# Mutating a helical minibinder against a SnoaL-like protein

The target, a bacterial SnoaL-like domain-containing protein: MKKYLITLLIINFFSLGCENQKNITDDQVINIVREFFDAFDVNNKDRDKNLSKIVTDDFIICELGKFYKLDEFLDLVDPMLSSMISTSWNLTDHVVTIDNGIAHSFHNNSGVFTNVDENGVKTNTHMKWLESALVVNEQGSLKLKYYQSENISSKVDTIQ

The starting binder, 63 residues long: LEERYRELYRKLVRLIEEIVRLANEEDPDYEELQRKIRERDEVQLELGRVTNAIRERKARERQ

Here is the predicted structure of the unmutated complex.
Amino acid sequence: MKKYLITLLIINFFSLGCENQKNITDDQVINIVREFFDAFDVNNKDRDKNLSKIVTDDFIICELGKFYKLDEFLDLVDPMLSSMISTSWNLTDHVVTIDNGIAHSFHNNSGVFTNVDENGVKTNTHMKWLESALVVNEQGSLKLKYYQSENISSKVDTIQ
Amino acid sequence: LEERYRELYRKLVRLIEEIVRLANEEDPDYEELQRKIRERDEVQLELGRVTNAIRERKARERQ
């Protein structure tokens, strides 16, 4: 009885392994990158829960020659985000490459952030980046393994 | 251009995987990590040039 069950399980493992090689699409890659920035929206109450679904345990983000694990990156940006009343990211010009369950996106990112200082003065910070993301298939789920941002411009405008 | 893109892509993926591995070590070798980061920067710069060339060619082809 038990010997036959063990044999059947071995056969099923081979079948399951073949099915894990499903196609990744450009749109899925673009969406996972979009979801990363959506998680940081100032109005999102579920950031950490959203991020835990879409980054790998070994996720690294690199900016200005420094690298951060997710928790280190959250500690870095939380003070800046907590003072913002509006956040916006616009990702464009994606070039997506998909090979063997690994994908990469190279894209532009344009951000606009509204802050209010202690005197009630509002500013808009306009930033542009060139960005690189590595996306992997982890047990049937697409996740970010690596993110890199290179700031190419920053401008602050005062508004009322 | 596509062949050059594929070659640079494979190199970029290998460098990123190594950077992620090194950055996650209990006691990271920061000299090696910095060397890999510099190699990544060189590859990424050239990848950006090839990406722009591909886009320009595709824009001409749409006329």

The site lay mostly on the target's strands, spanning hydrophobic residues (I60, F67, V95, F106, L134, Y146) and polar ones (T97, H104, Q148, E150). Two binder helices lay against it. All structures and binding outcomes here were computed, not measured. Mutations were always made in the binder, on the best version so far, called the working design.

## Round 1

L33→Y, G48→W and R55→W added aromatic rings to helix 2. L33 had touched target F67, G48 had no stable partner, and R55 had hydrogen-bonded to the backbone of target D93. Computed binding went down sharply, leaving no reliable placement. The added bulk may not have fitted.

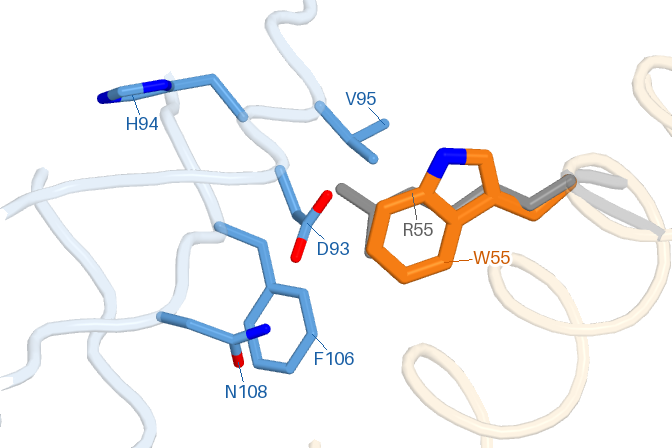
R55→W overlaid on the earlier pose near target D93 and V95, with the old side chain gray, the new one orange and target residues blue. Each close-up shows one of several predicted models, with close polar atoms joined by dashes; a bond that most other predictions lack is treated as absent in the text.

## Round 2

Y5→P replaced a tyrosine that lay against target V95 and hydrogen-bonded to T97, while A23→V enlarged a residue facing target I60 and F67. Computed binding went down. V23 kept its partners, but P5 had no stable contact. Proline lacks tyrosine's ring and hydroxyl and disrupts helices, making it the likelier cause.

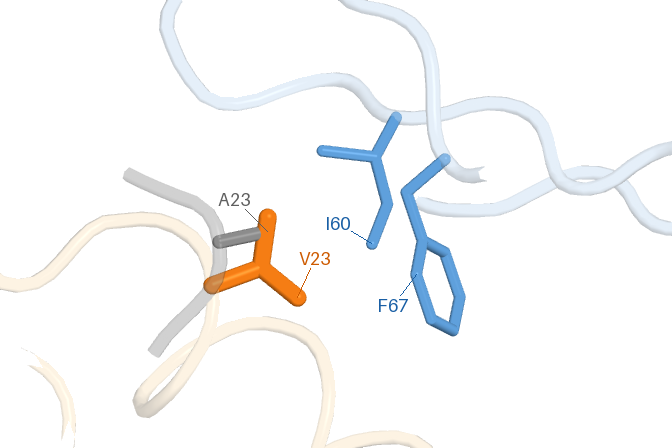
A23→V beside target I60 and F67.

## Round 3

L33→K put a charge where leucine met target F67, and D41→S removed an acid near target E150. Computed binding went down steeply, and the binder could not be placed with confidence. Losing the leucine contact perhaps outweighed any relief of charge repulsion.

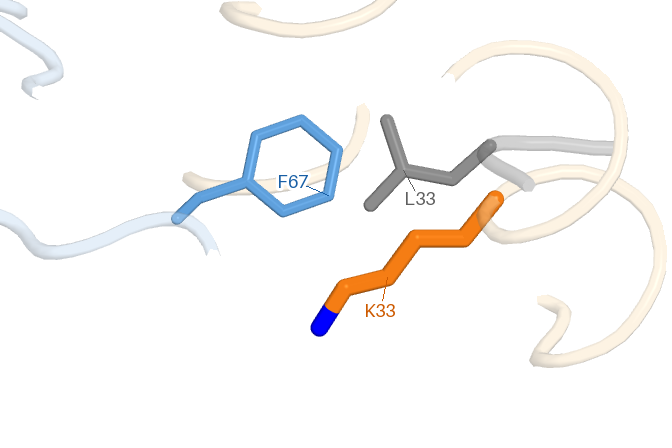
L33→K beside target F67.

## Round 4

Y9→Q came with I16→F. Y9 had rested on target T97 and H104 and hydrogen-bonded to the I102 backbone; I16 had touched target L134 and Y146. Computed binding went far down, with no dependable pose. Either the lost ring at 9 or crowding at 16 could explain it.

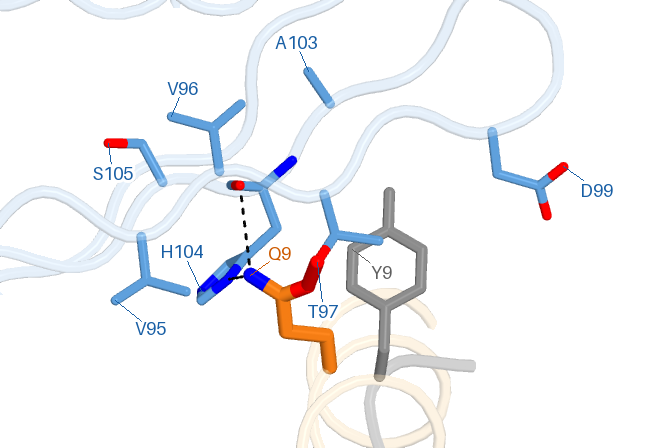
Y9→Q near target T97 and H104.

## Round 5

Y9→L removed the hydroxyl bonded to target I102, and V20→I enlarged a residue nestled among target D58, I60, K145 and Y146. Computed binding went down. L9 still touched T97 and H104 but lacked the hydrogen bond, while I20 lost K145 and Y146. Binder L12 and I16 also lost contacts, suggesting that helix 1 had shifted.

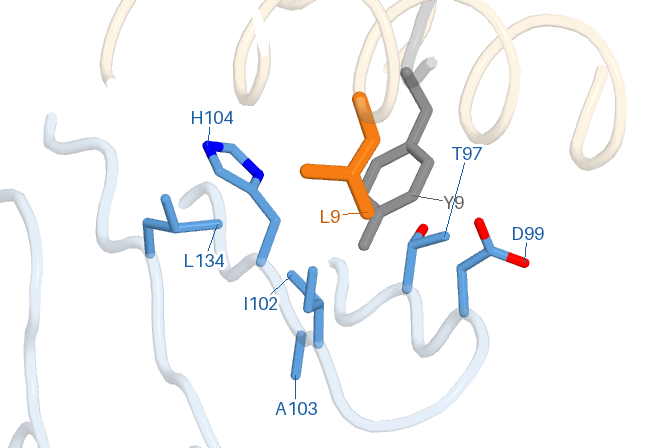
Y9→L among target T97, I102 and H104.

## Round 6

Y9→L was paired with V20→Y, altering the same two contacts. This time computed binding went down much further. L9 moved onto target I102, A103, H104 and L134; Y20 touched target D58, I60 and K69 but not K145 or Y146. Only position 20 differed from round 5, so the ring probably fitted less well than isoleucine.

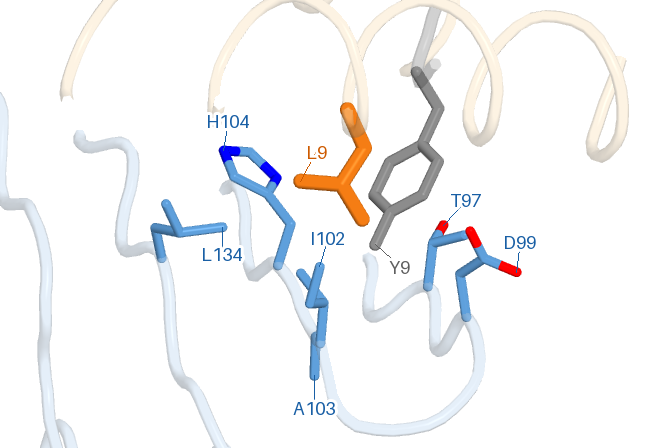
Y9→L near target I102, A103, H104 and L134.

## Round 7

Y9→L returned with L12→V, shortening a residue on target H104, and Y30→R, at a position without a stable partner. Computed binding went down. R30 reached target F67, but V12 only grazed H104 and L9 again lacked the backbone hydrogen bond. The new contact apparently did not offset the losses.

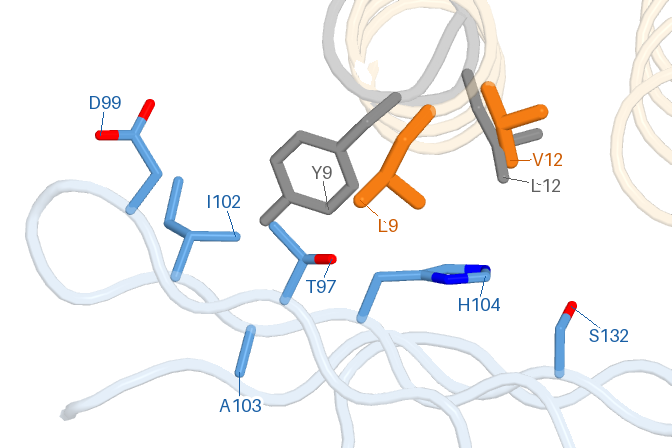
Y9→L and L12→V near target T97 and H104.

## Round 8

Y9→L and V20→I were repeated with D41→E, lengthening the acid near target E150. Computed binding went down heavily, and no convincing pose emerged. Only D41→E separated this variant from round 5, so the longer side chain may have brought the like charges closer.

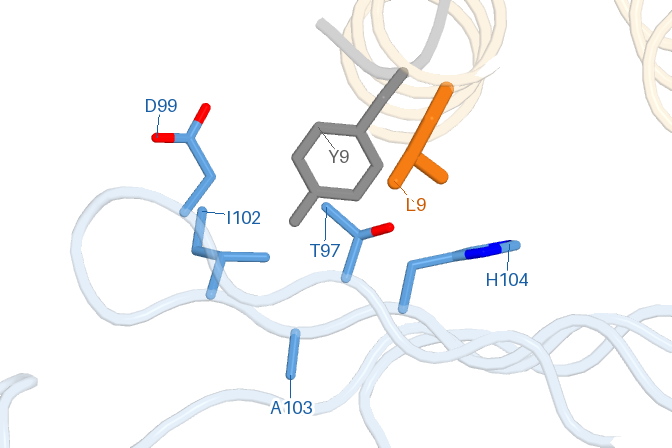
Y9→L beside target T97, I102 and H104.

## Round 9

Y5→Q and Y9→R replaced both tyrosines on target T97, accompanied by V20→I beside target I60. The result was a large drop in computed binding and an uncertain placement. Flexible polar chains were probably poor substitutes for rings lying across the strands.

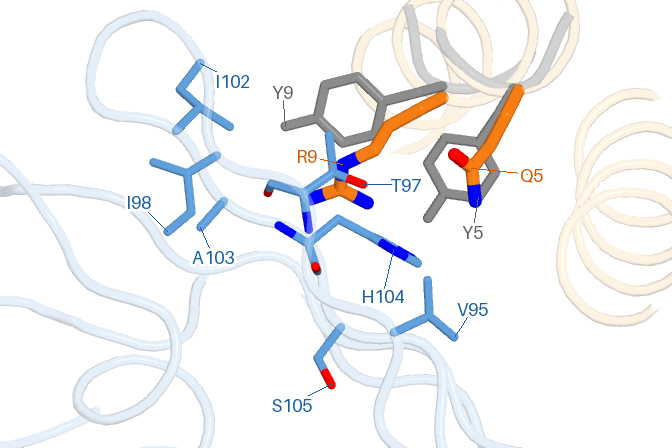
Y9→R and Y5→Q overlaid on the earlier pose near target V95, T97 and H104.

## Round 10

V13→W enlarged a residue that only brushed target I102 and L134, and T51→M lengthened one on target V95 and F106. Computed binding went down sharply, without a reliable pose. One or both positions may have lacked room.

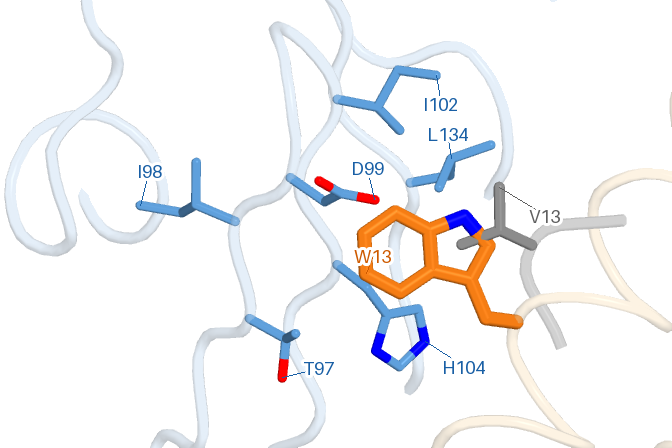
V13→W near target I102 and L134.

## Round 11

I37→R and G48→A changed helix 2 residues that had no stable target contact. Computed binding went up, and this became the working design. R37 lay against target G65 and F67, plausibly helped by its long reach. A48 had no stable partner, though alanine may have stiffened the helix. Neither mutation was tested alone.

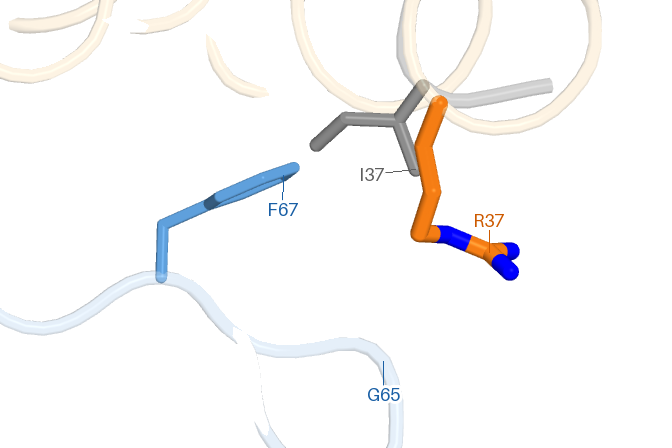
I37→R beside target G65 and F67.

## Round 12

R40→L, D41→N and Q44→D changed the middle of helix 2. R40 had hydrogen-bonded to target Y146 and Q148, D41 had sat near target E150, and Q44 had touched target F106 and bonded to Q148. Computed binding went up again, and all three were carried forward.

L40 rested on Y146, and N41 hydrogen-bonded to Q148 and E150. D44 kept F106 and bonded to target H104 and S132. Binder L45 and A48 also settled onto F106, with A48 reaching target V95. Replacing repulsion with hydrogen bonding and seating the helix closer probably helped, though the credit could not be divided.

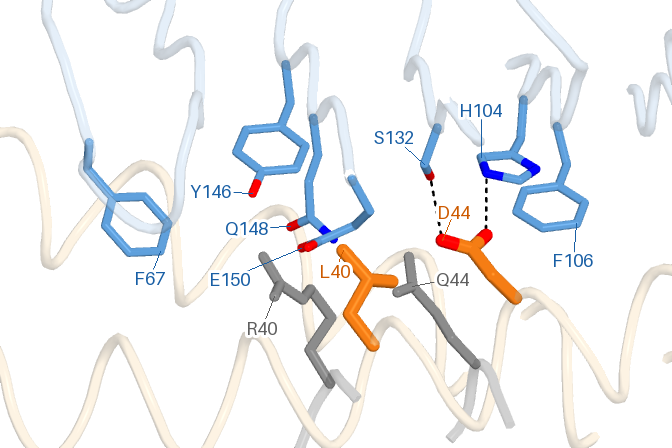
Q44→D and R40→L among target H104, F106, S132, Y146 and Q148.

## Round 13

L12→V shortened the residue on target H104, and Q34→N shortened one bonded to the backbone of target G65. Computed binding stayed about level, so the working design was retained. Both new residues kept those contacts. Binder N41 lost its hydrogen bonds while Y5 regained one to target T97, and such changes may have balanced out.

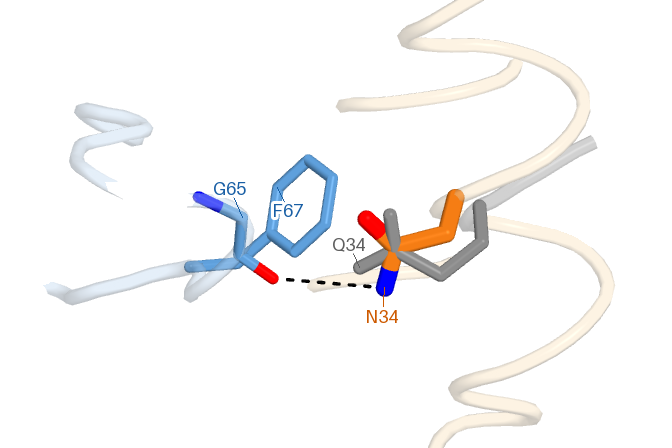
Q34→N near target G65 and F67.

## Round 14

L33→F, N52→M and R55→L were combined. L33 had touched target F67, N52 had grazed target V95, and R55 now bonded to the backbone of target V96. Computed binding went down steeply, with no trustworthy pose. Leucine's side chain could not make that hydrogen bond, and the ring at 33 may have crowded F67.

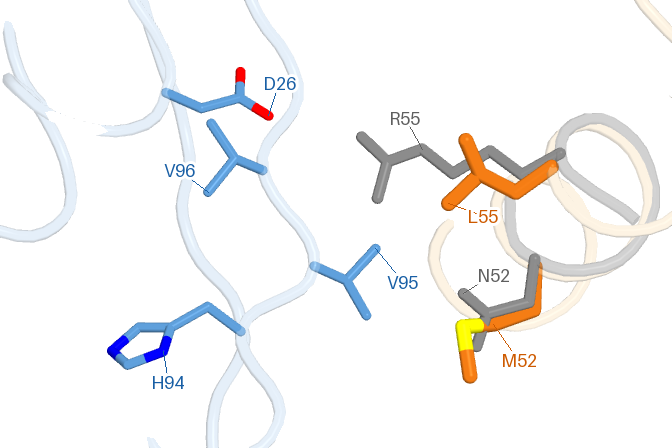
R55→L and N52→M overlaid on the earlier pose near target V95 and V96.

## Round 15

V20→Y replaced the valine among target D58, I60, K145 and Y146, and L45→M replaced the leucine on target F106. Computed binding went a long way down. Y20 hydrogen-bonded to the target backbone, but binder V13, I19 and A23 lost contacts, and M45 had no stable partner. The ring may have pushed helix 1 out of position.

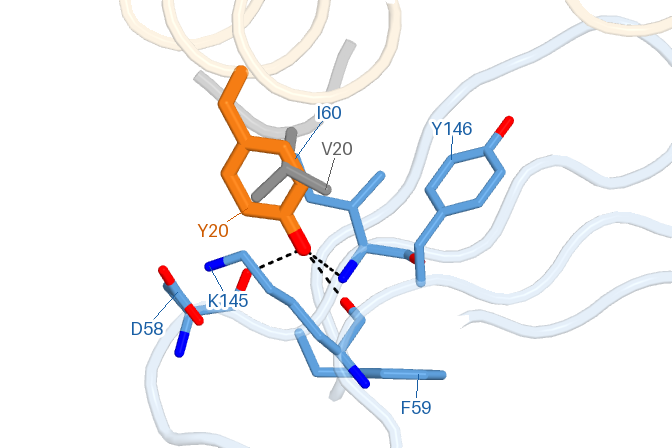
V20→Y among target D58, I60, K145 and Y146.

## Round 16

D44→E lengthened the acid bonded to target H104 and S132, and L45→H changed the leucine on target F106. Computed binding went down. E44 kept both bonds and added one to target Q148 but left F106, which H45 barely reached. Binder R37 and N41 lost their links to target E150, so the extra bond probably came at the cost of overall fit.

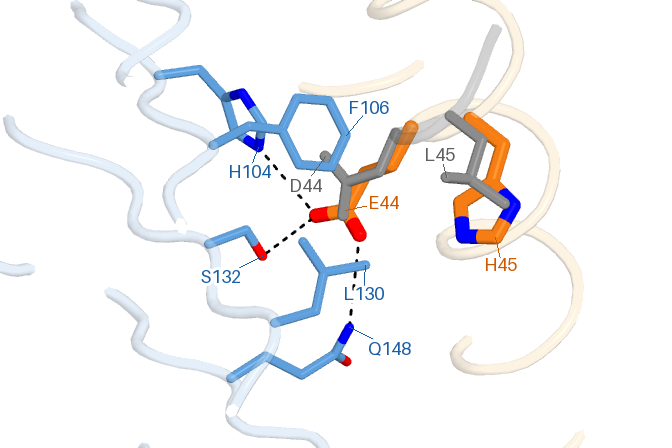
D44→E and L45→H near target H104, F106, S132 and Q148.

## What the predictions favor

The best design came from round 12 and carried I37→R, R40→L, D41→N, Q44→D and G48→A. Its computed binding was far above the starting binder's, and its interface was predicted with confidence.

Its sequence: LEERYRELYRKLVRLIEEIVRLANEEDPDYEELQRKRRELNEVDLELARVTNAIRERKARERQ

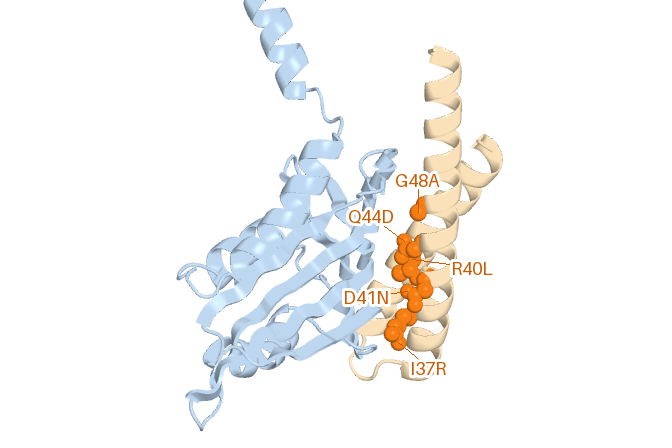
The final complex, with the target pale blue, the binder pale orange and side chains that differ from the start as orange spheres.

On binder helix 1, the predictions favored tyrosines at 5 and 9 over target T97, with Y9 bonding to the I102 backbone. They also favored aliphatic residues: I16 against target L134 and Y146, and a compact V20 between target I60 and Y146. Position 12, on target H104, tolerated valine in the final background.

On helix 2, they favored leucines at 33, 40 and 45 against target F67, Y146 and F106 respectively, and a small A48 over target V95 and F106. Polar partners completed the interface: R37 forming a salt bridge with target E150, neutral N41 bonding to Q148 and E150, short D44 bonding to H104 and S132, and R55 reaching the V96 backbone.

The predictions argued against an acid at binder position 41, a large ring at 20, and replacing Y5, Y9 or L33. Because mutations always came in groups, most of these single-position preferences remain inferences.